The target is a HEPN domain-containing protein from Cyanophyceae, and the binder is an antibody Fv.

Target sequence: MDTYHRQCQLGASRRRLEDALKLHEQKRWTGAIYLGGYAVECALKSLICYEQGKNHFKETTVFQKIQGARLHNLTNLLNELKYIEKSIQLDRSGIYKAAWKLVSSMWDNDELRYSDKLGDEEDSEKFIAAVKILHTFFLARQNEAS

Starting design: VH: QVQLLESGAELARPGASVKLSCKASGYDIADHRMQWVRQRPGQGLEWIGAIYAGNGDIRYSQKFKGKATLTADTSSSTASMQLSSLASEDSAVYYCARLASLKTYWGQGTSVTVSS VL: DIQMTQSPSSLSASLGGKVTITCKANQDIGFNVAWYQHKPGKGPRLLIYYTSKLKSGISSRFSGSGSGRDYSFSISNLEPEDAATYYCLQTYKKIYTFGGGTKLEIK

Here is the predicted structure of the unmutated complex.
């Protein structure tokens, strides 16, 4: 299975969340944020496959429309899931909206990969908490458990 | 085994300054943000500010800007707060703490009494 | 700075009962709320973090909820050791604010 297969994206999402937790325990705050964001990205790519009935992300209309570094922008991916995006915004608990705002604003893939920008423990804790909320939500919307 | 040990009680005149210290043991203060909180007699907790020695970030409550100055010395594992232009309303117990972490810790408190 | 209006300032309740304490922020703070218990002669104890998450080792009688600007904290099946002062703490963008506190007496 290549990396664009839905099952690979789903599995990667779970593994990146586990990696983020371990990095946080090791006080690698920026690394935890970096890998935690990929847990959400992979979950979104898997969900796009699920919603379009495709086994492979390269077969989705999203891959044909959005290419390169823009596939690492979480907002670009969520914009292609309009009903799910609406669900987040309209949720009365506000939990998903708050989690999305935190993750999408804090996770800048290029900045985290190459920047000396250092998050602290609180940033990493809050980010991981928000990632868990979103990960559970996005997997549930494709009939998966976190 | 994390401990926050604060400096001793202070008695000061109005208009004076005092410097409170907080020595941390059991962890590297460059890894965690240090918070400062006070409690006036019969009053609730008030957040003063925080310093993250890891990147030099310092935050103050608006009420305490110009009143409090936070510093940290990683080599001595000590965070400090200077309080300037003391007034009677600054009489309180002052705490250093780690608050936003699941592993919260509090110093024992330093009493500051401002009297004429 | 964000203001946190905590209500009530004091309350008295019976053993086995339930109490609810509220905090209102003057702007949206997301899930950035914690709840602390403070007893005389002891340091404050974290009970609830990120609005609704129960800290490990804390009784499930304590709970939190809320979003946006409005947050609630509840204690069910009140016990004598619950007599304390309770504070909400907002932690949005590293400028923190305590609520005014709620003194709980058990009667």
């Amino acid at each position: 299975m290549d990396t664009y297969h839905r099952q690979c994206q789903l599995g990667a999402s779970r593994r990146r969340l586990e990696d983020a937790l371990k990095l946080h325990e090791q006080k690698r705050w920026t690394g935890a944020i970096y890998l935690g964001g990929y847990a959400v990205e992979c979950a979104l790519k898997s969900l796009i496959c699920y919603e379009q009935g495709k086994n492979h992300f390269k077969e989705t209309t999203v891959f044909q429309k959005i290419q390169g570094a823009r596939l690492h922008n979480l907002t670009n991916l969520l914009n292609e899931l309009k009903y799910i995006e609406k669900s987040i915004q309209l949720d009365r608990s506000g939990i998903y909206k708050a989690a999305w705002k935190l993750v999408s604003s804090m996770w800048d893939n290029d900045e985290l990969r190459y920047s000396d920008k250092l998050g602290d423990e609180e940033d990493s804790e809050k980010f991981i908490a928000a990632v868990k909320i979103l990960h559970t939500f996005f997997l549930a919307r494709q009939n998966e458990a976190s | 085994q994390v401990q926050l040990l604060e400096s001793g009680a202070e008695l000061a005149r109005p208009g004076a300054s005092v410097k409170l210290s907080c020595k941390a043991s059991g962890y590297d203060i460059a890894d965690h943000r240090m918070q400062w909180v006070r409690q006036r007699p019969g009053q609730g907790l008030e957040w003063i500010g925080a310093i993250y020695a890891g990147n030099g970030d310092i935050r103050y409550s608006q009420k305490f800007k110009g009143k409090a100055t936070l510093t940290a010395d990683t080599s001595s594992s000590t965070a400090s707060m200077q309080l300037s232009s003391l007034a009677s309303e600054d009489s309180a117990v002052y705490y250093c703490a780690r608050l936003a972490s699941l592993k919260t810790y509090w110093g024992q408190g330093t009493s500051v009494t401002v009297s004429s | 700075d964000i203001q946190m209006t905590q209500s009530p300032s004091s309350l008295s309740a019976s053993l086995g009962g339930k109490v609810t304490i509220t905090c209102k922020a003057n702007q949206d703070i997301g899930f950035n709320v914690a709840w602390y218990q403070h007893k005389p002669g002891k340091g404050p104890r974290l009970l609830i973090y990120y609005t609704s998450k129960l800290k490990s080792g804390i009784s499930s009688r304590f709970s939190g909820s809320g979003s946006g600007r409005d947050y609630s904290f509840s204690i069910s099946n009140l016990e004598p050791e619950d007599a304390a002062t309770y504070y909400c703490l907002q932690t949005y963008k590293k400028i923190y604010t305590f609520g005014g506190g709620t003194k709980l007496e058990i009667k």

The site is mostly helical. It includes a charged stretch of the target (Asp120, Glu121, Glu122, Asp123, Glu125 and Lys126), with Lys27, Trp29 and nonpolar residues such as Ile95, Ala129 and Ile133 nearby. Numbering runs sequentially along each chain, not by an antibody scheme. All structures and binding outcomes here are computed predictions, not measurements.

The first design makes heavy-chain Ser101→Ala in CDR-H3, where the serine hydrogen-bonds to target Glu121 and Glu125. It is superior to the start by the score and becomes the working design. The backbones of heavy-chain Ala101 and Leu102 now hydrogen-bond to target Glu125, and the leucine also rests against it, while heavy-chain Arg98 loses its salt bridge to target Glu121. Removing the hydroxyl probably lets the loop's backbone settle around the Glu125 carboxylate.

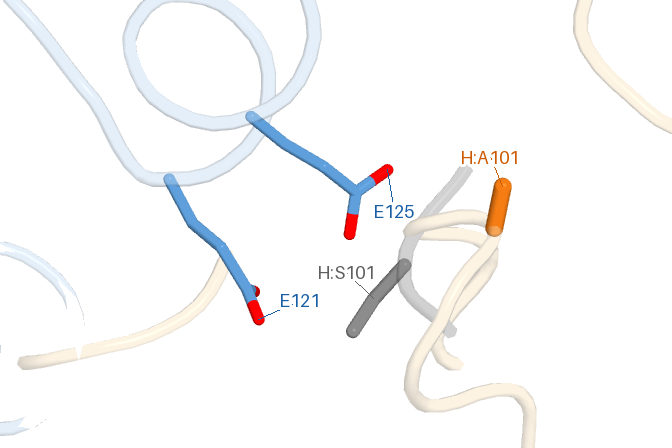
Heavy-chain Ser101→Ala beside target Glu121 and Glu125, with the old side chain gray, the new one orange and target residues blue. In every panel, a dashed line is a polar contact in that particular model; the text counts only contacts that most of the models share.

Next, heavy-chain Arg33→Tyr/Leu102→Phe joins light-chain Thr91→Gly. The arginine forms a salt bridge with target Asp120, the leucine holds target Glu125, and the threonine hydrogen-bonds to target Lys126 through both backbone and side chain. By the score, this design is far inferior. It cannot be placed reliably on the target, so there are no new contacts to inspect. Lost polar bonds are a plausible cause.

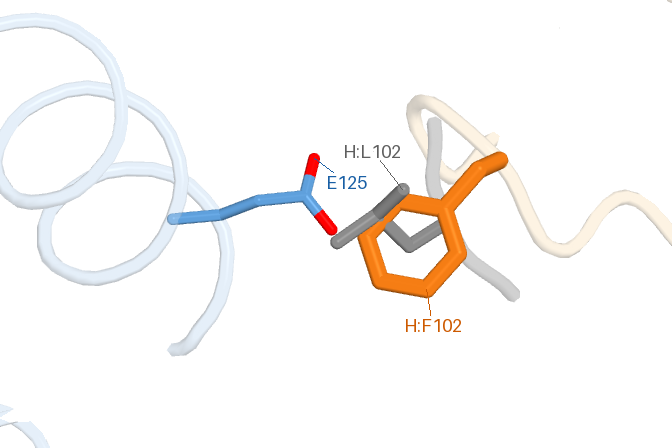
Heavy-chain Leu102→Phe near target Glu125, overlaid on the earlier pose.

Heavy-chain Arg98→Ile is tried with light-chain Tyr50→Val/Tyr96→Thr. The arginine only grazes target Glu121. Light-chain Tyr50 hydrogen-bonds to target Glu125 and lies across Glu125, Lys126 and Ala129, while light-chain Tyr96 touches and hydrogen-bonds to target Glu122. The result is far inferior by the score, with no dependable binding geometry. Short branched side chains may not reach what the tyrosines do.

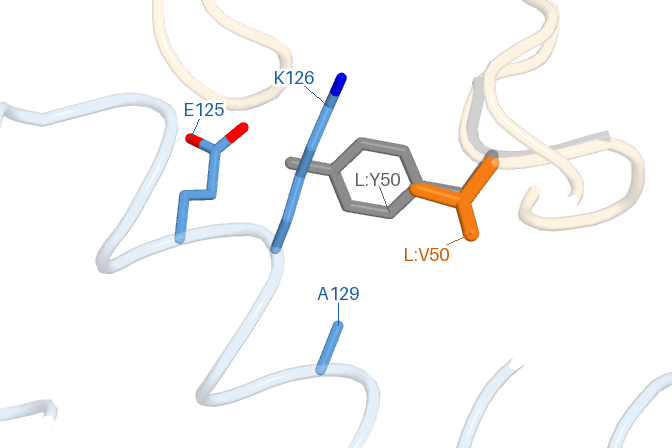
Light-chain Tyr50→Val on the earlier pose, with target Glu125, Lys126 and Ala129.

Another design combines heavy-chain Tyr52→Phe/Asn55→Gly with light-chain Tyr50→Met. In CDR-H2, the tyrosine leans on target Asp120 and the asparagine brushes target Lys117; the light-chain tyrosine covers the helix around target Glu125. The score rates this far inferior to the working design, and its placement is uncertain. Both tyrosine hydroxyls are gone and glycine may loosen the loop, but these effects cannot be separated.

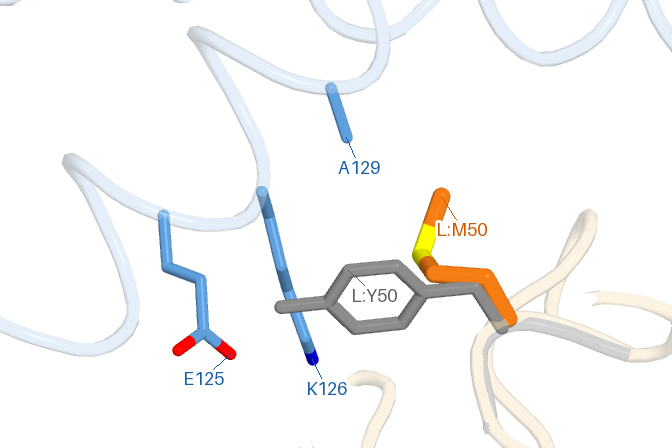
Light-chain Tyr50→Met on the earlier pose, with target Glu125, Lys126 and Ala129.

Heavy-chain Leu102→Phe with light-chain Thr91→Leu/Tyr96→Ser changes residues that hydrogen-bond to target Glu125, Lys126 and Glu122, respectively. This proves far inferior by the score, and no trustworthy complex emerges. Adding bulk at two positions while removing a ring at the third may spoil the fit to the charged helix.

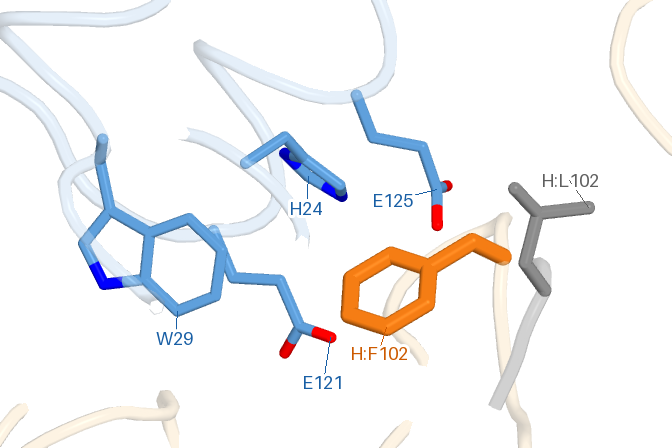
Heavy-chain Leu102→Phe overlaid on the earlier pose, among target His24, Trp29, Glu121 and Glu125.

Heavy-chain Arg33→Ile/Tyr52→Ile comes with light-chain Tyr50→Lys. Both heavy-chain residues contact target Asp120, and the light-chain tyrosine spans target Glu125, Lys126 and Ala129. By the score the combination is far inferior, with its pose unresolved. Isoleucine cannot keep the salt bridge, and lysine lacks the tyrosine's flat face; either could contribute.

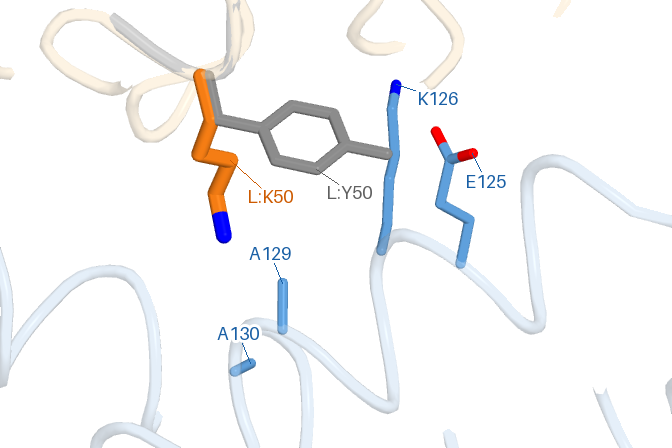
Light-chain Tyr50→Lys on the earlier pose, with target Glu125, Lys126, Ala129 and Ala130.

Light-chain Thr91→Leu is then made alone, replacing the CDR-L3 threonine that hydrogen-bonds to target Lys126. The design is far inferior by the score and has no reliable pose. Here the loss belongs to one substitution. In these surroundings, a larger side chain without a hydroxyl probably disturbs the polar contacts around the target lysine.

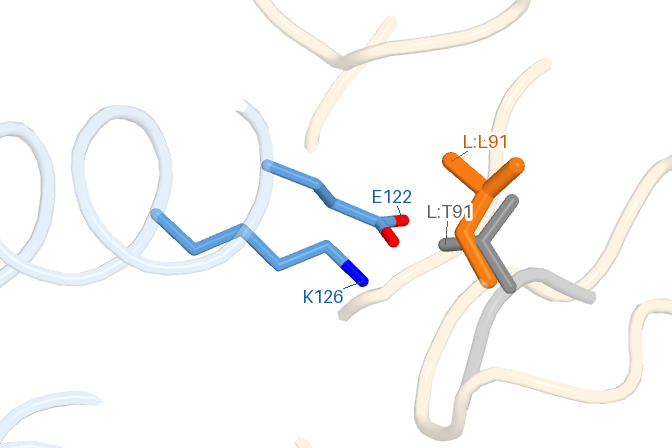
Light-chain Thr91→Leu laid onto the earlier pose, beside target Glu122 and Lys126.

Light-chain Asn32→Glu/Tyr50→Asn/Thr91→Ser alters the neighbors of target Lys126: the asparagine and threonine hydrogen-bond to it, and the asparagine and tyrosine pack against it. The score places this design far inferior, and the model finds no convincing arrangement. Glutamate could in principle pair with the lysine, but any such benefit may be outweighed by losing the aromatic ring.

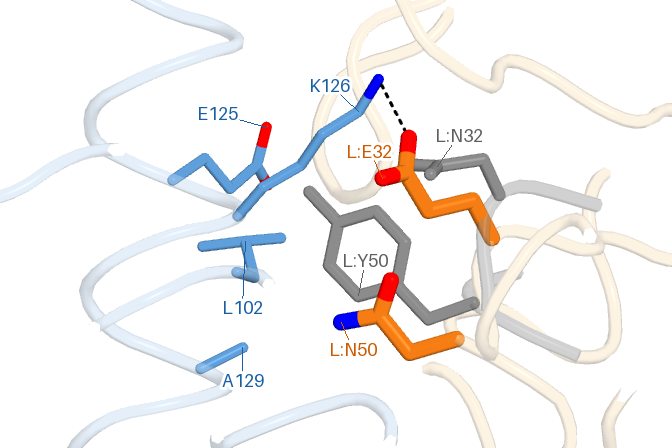
Light-chain Asn32→Glu/Tyr50→Asn with target Leu102, Glu125, Lys126 and Ala129.

In heavy-chain Tyr52→Leu/Asn55→Tyr/Ala100→Val, the old residues respectively rest on target Asp120, skim Lys117 and sit against Glu121. The outcome is far inferior by the score. With no credible pose, contacts cannot explain it, though crowding by the larger side chains is possible.

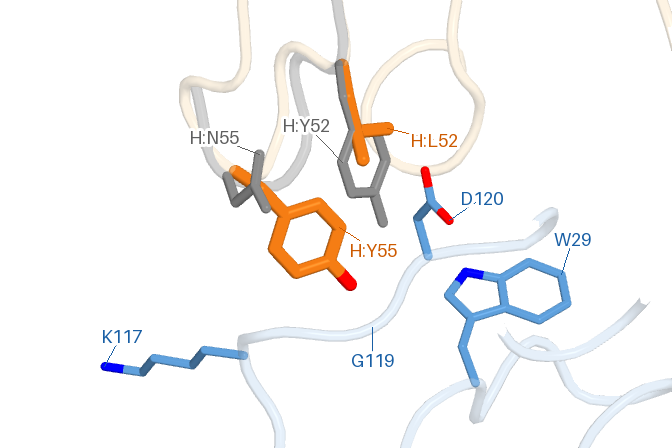
Heavy-chain Tyr52→Leu/Asn55→Tyr on the earlier pose, with target Trp29, Lys117, Gly119 and Asp120.

The working design, still carrying only heavy-chain Ser101→Ala, now receives heavy-chain Ala100→Pro and light-chain Asn32→Leu/Tyr96→Lys. The alanine touches target Glu121, while the asparagine and tyrosine pack against and hydrogen-bond to target Lys126 and Glu122, respectively. This design is superior by the score, and all three substitutions are carried forward.

Proline keeps the contact with target Glu121, leucine lies along Lys126 without a hydrogen bond, and the new lysine forms a salt bridge with Glu122. Heavy-chain Arg98 regains its salt bridge to target Glu121. Light-chain Phe31 trades target Lys126 for Ala98 and Ala99, and light-chain Thr91 loses its backbone bond to target Lys126. Charge pairing and a stiffer CDR-H3 may both help, though neither is tested alone.

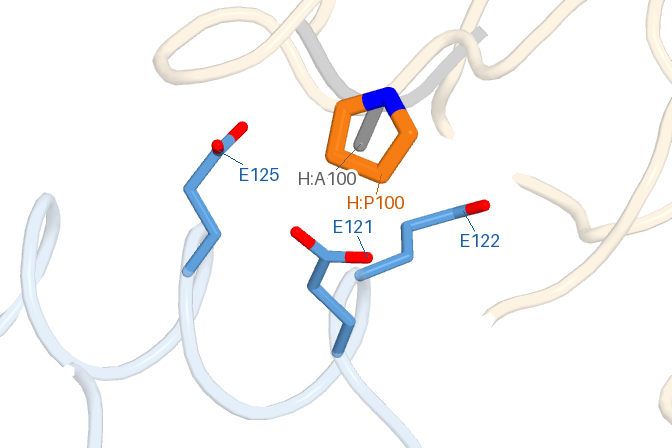
Heavy-chain Ala100→Pro with target Glu121, Glu122 and Glu125.

Heavy-chain Leu102→Val shortens a residue that packs against target Glu125 and bonds to it through the backbone. The design is about level by the score and is not adopted. Valine keeps both interactions, and light-chain Phe31 picks up target Ala129. A bond made by the backbone probably depends little on which of these similar side chains is present.

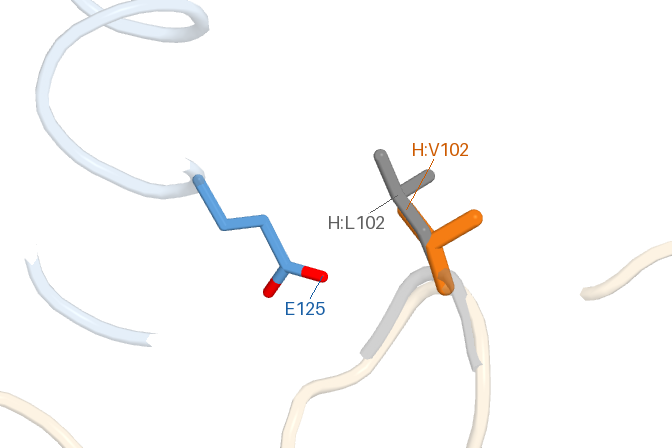
Heavy-chain Leu102→Val beside target Glu125.

The following design has heavy-chain Asp31→Pro and light-chain Phe31→Asp/Lys93→Leu. The heavy-chain aspartate touches target Lys27 and makes a backbone hydrogen bond to Trp29. The phenylalanine covers target Ile95, Ala98, Ala99, Ala130 and Ile133, while the lysine scarcely reaches target Glu122. By the score, the result is far inferior.

Proline preserves the heavy-chain contacts, and leucine makes no lasting one. Light-chain Asp31 retains only target Ala98; light-chain Tyr50 also loses its hydrogen bond to target Glu125, and light-chain Ser67 its contact with target Gly94. The likeliest cause is a small charged group replacing a ring on a hydrophobic patch, although that substitution is not isolated.

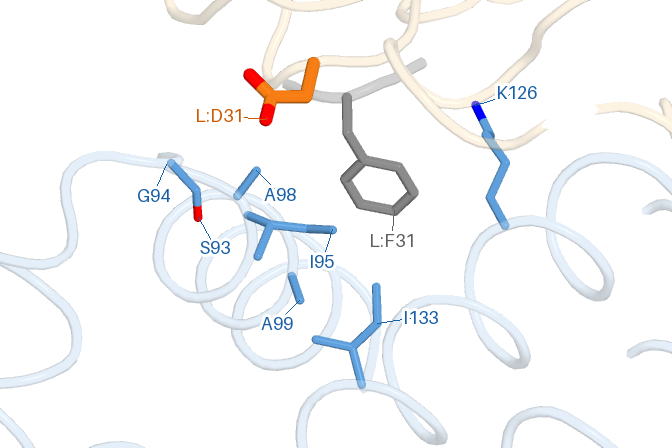
Light-chain Phe31→Asp with target Ser93, Gly94, Ile95, Ala98, Ala99, Lys126 and Ile133.

Light-chain Lys94→His replaces a residue that forms salt bridges with target Asp120 and Asp123. The score is essentially unchanged, so the working design keeps lysine. Histidine hydrogen-bonds to both aspartates and rests on Asp120. Hydrogen bonds also appear from heavy-chain Gln35 to target Glu122 and from heavy-chain Tyr52 to the backbone of target Gly119. Together these may offset the lost charge pairing.

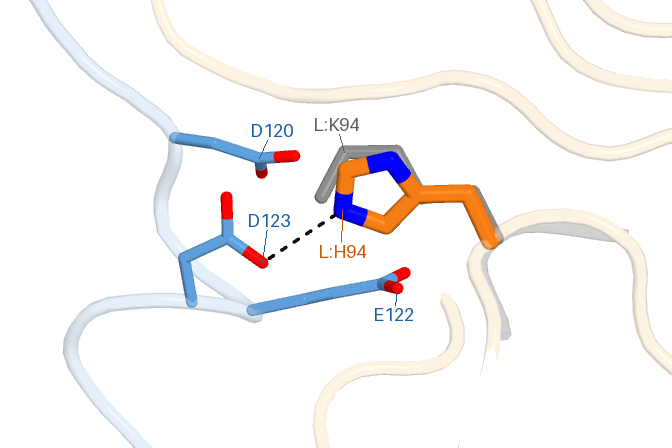
Light-chain Lys94→His with target Asp120, Glu122 and Asp123.

Heavy-chain Ile29→Leu is combined with light-chain Ser52→Phe/Thr91→Leu. Neither the isoleucine nor the serine contacts the target consistently, and the threonine now only brushes target Glu122 and Lys126. The combination is superior by the score and becomes the working design.

Light-chain Phe52 packs against target Ile95 and Ile133, taking over Ile95 from light-chain Phe31, while neither leucine adds a contact. The salt bridge from heavy-chain Arg98 to target Glu121 is lost, as is a hydrogen bond from light-chain Tyr50 to the backbone of target Lys126. Wider hydrophobic coverage is a plausible, unproven source of the gain. Notice that light-chain Thr91→Leu was very costly on its own earlier. It may be tolerated now because the threonine's hydrogen bonds had already gone.

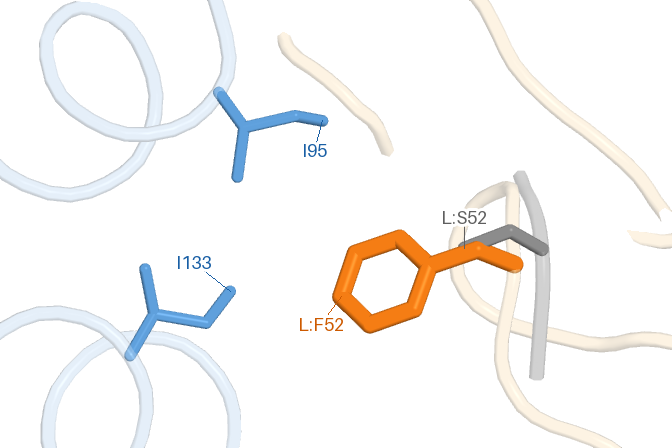
Light-chain Ser52→Phe with target Ile95 and Ile133.

Light-chain Tyr50→Lys is tried by itself, at a tyrosine that still hydrogen-bonds to target Glu125 and covers Glu125, Lys126 and Ala129. This design is far inferior by the score and cannot be positioned with confidence. Lysine might seem a natural partner for the glutamate, but the helix appears to favor a broad ring here. That reading also fits the designs containing valine, methionine or asparagine at this position.

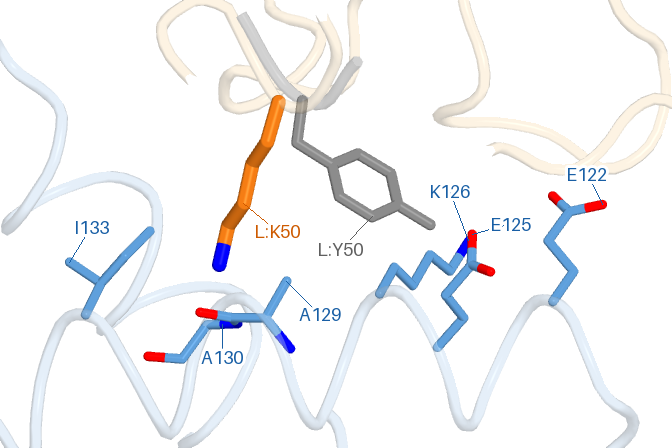
Light-chain Tyr50→Lys on the earlier pose, with target Glu122, Glu125, Lys126, Ala129, Ala130 and Ile133.

The best design overall carries heavy-chain Ile29→Leu/Ala100→Pro/Ser101→Ala and light-chain Asn32→Leu/Ser52→Phe/Thr91→Leu/Tyr96→Lys. It is far superior to the start by the score, and its interface is predicted with confidence.

Final design: VH: QVQLLESGAELARPGASVKLSCKASGYDLADHRMQWVRQRPGQGLEWIGAIYAGNGDIRYSQKFKGKATLTADTSSSTASMQLSSLASEDSAVYYCARLPALKTYWGQGTSVTVSS VL: DIQMTQSPSSLSASLGGKVTITCKANQDIGFLVAWYQHKPGKGPRLLIYYTFKLKSGISSRFSGSGSGRDYSFSISNLEPEDAATYYCLQLYKKIKTFGGGTKLEIK

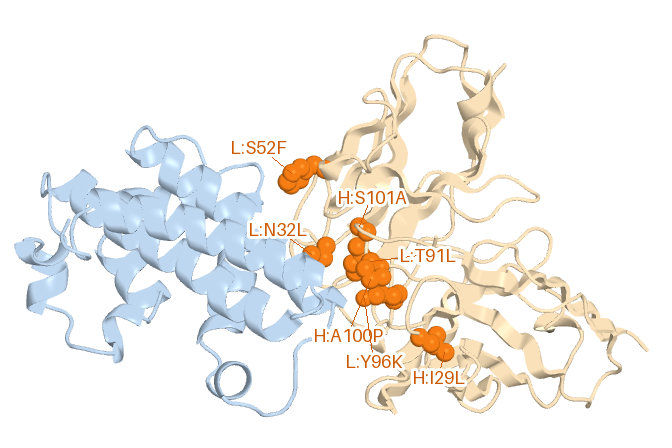
The whole final complex, with the target pale blue, the binder pale orange and side chains that differ from the start as orange spheres.

Against this target, the predictions favor complementary charges: heavy-chain Arg33 facing target Asp120, light-chain Lys94 facing target Asp120 and Asp123 (histidine does about as well), light-chain Lys96 facing target Glu122, and heavy-chain Asp31 facing target Lys27. Heavy-chain His32 and Pro100 meet target Glu121. A small heavy-chain Ala101, followed by leucine or valine, offers backbone hydrogen bonds to target Glu125.

The predictions also favor aromatic and nonpolar packing from the light chain. Its Tyr50 lies across target Glu125, Lys126 and Ala129, its Leu32 lies along target Lys126, and its Phe31 and Phe52 cover the patch around target Ile95, Ala98 and Ile133. They argue against replacing light-chain Tyr50 and, less directly, against putting charge on that patch or stripping the partners of target Asp120. Bulk at light-chain position 91 is best avoided while the threonine there still hydrogen-bonds to target Lys126.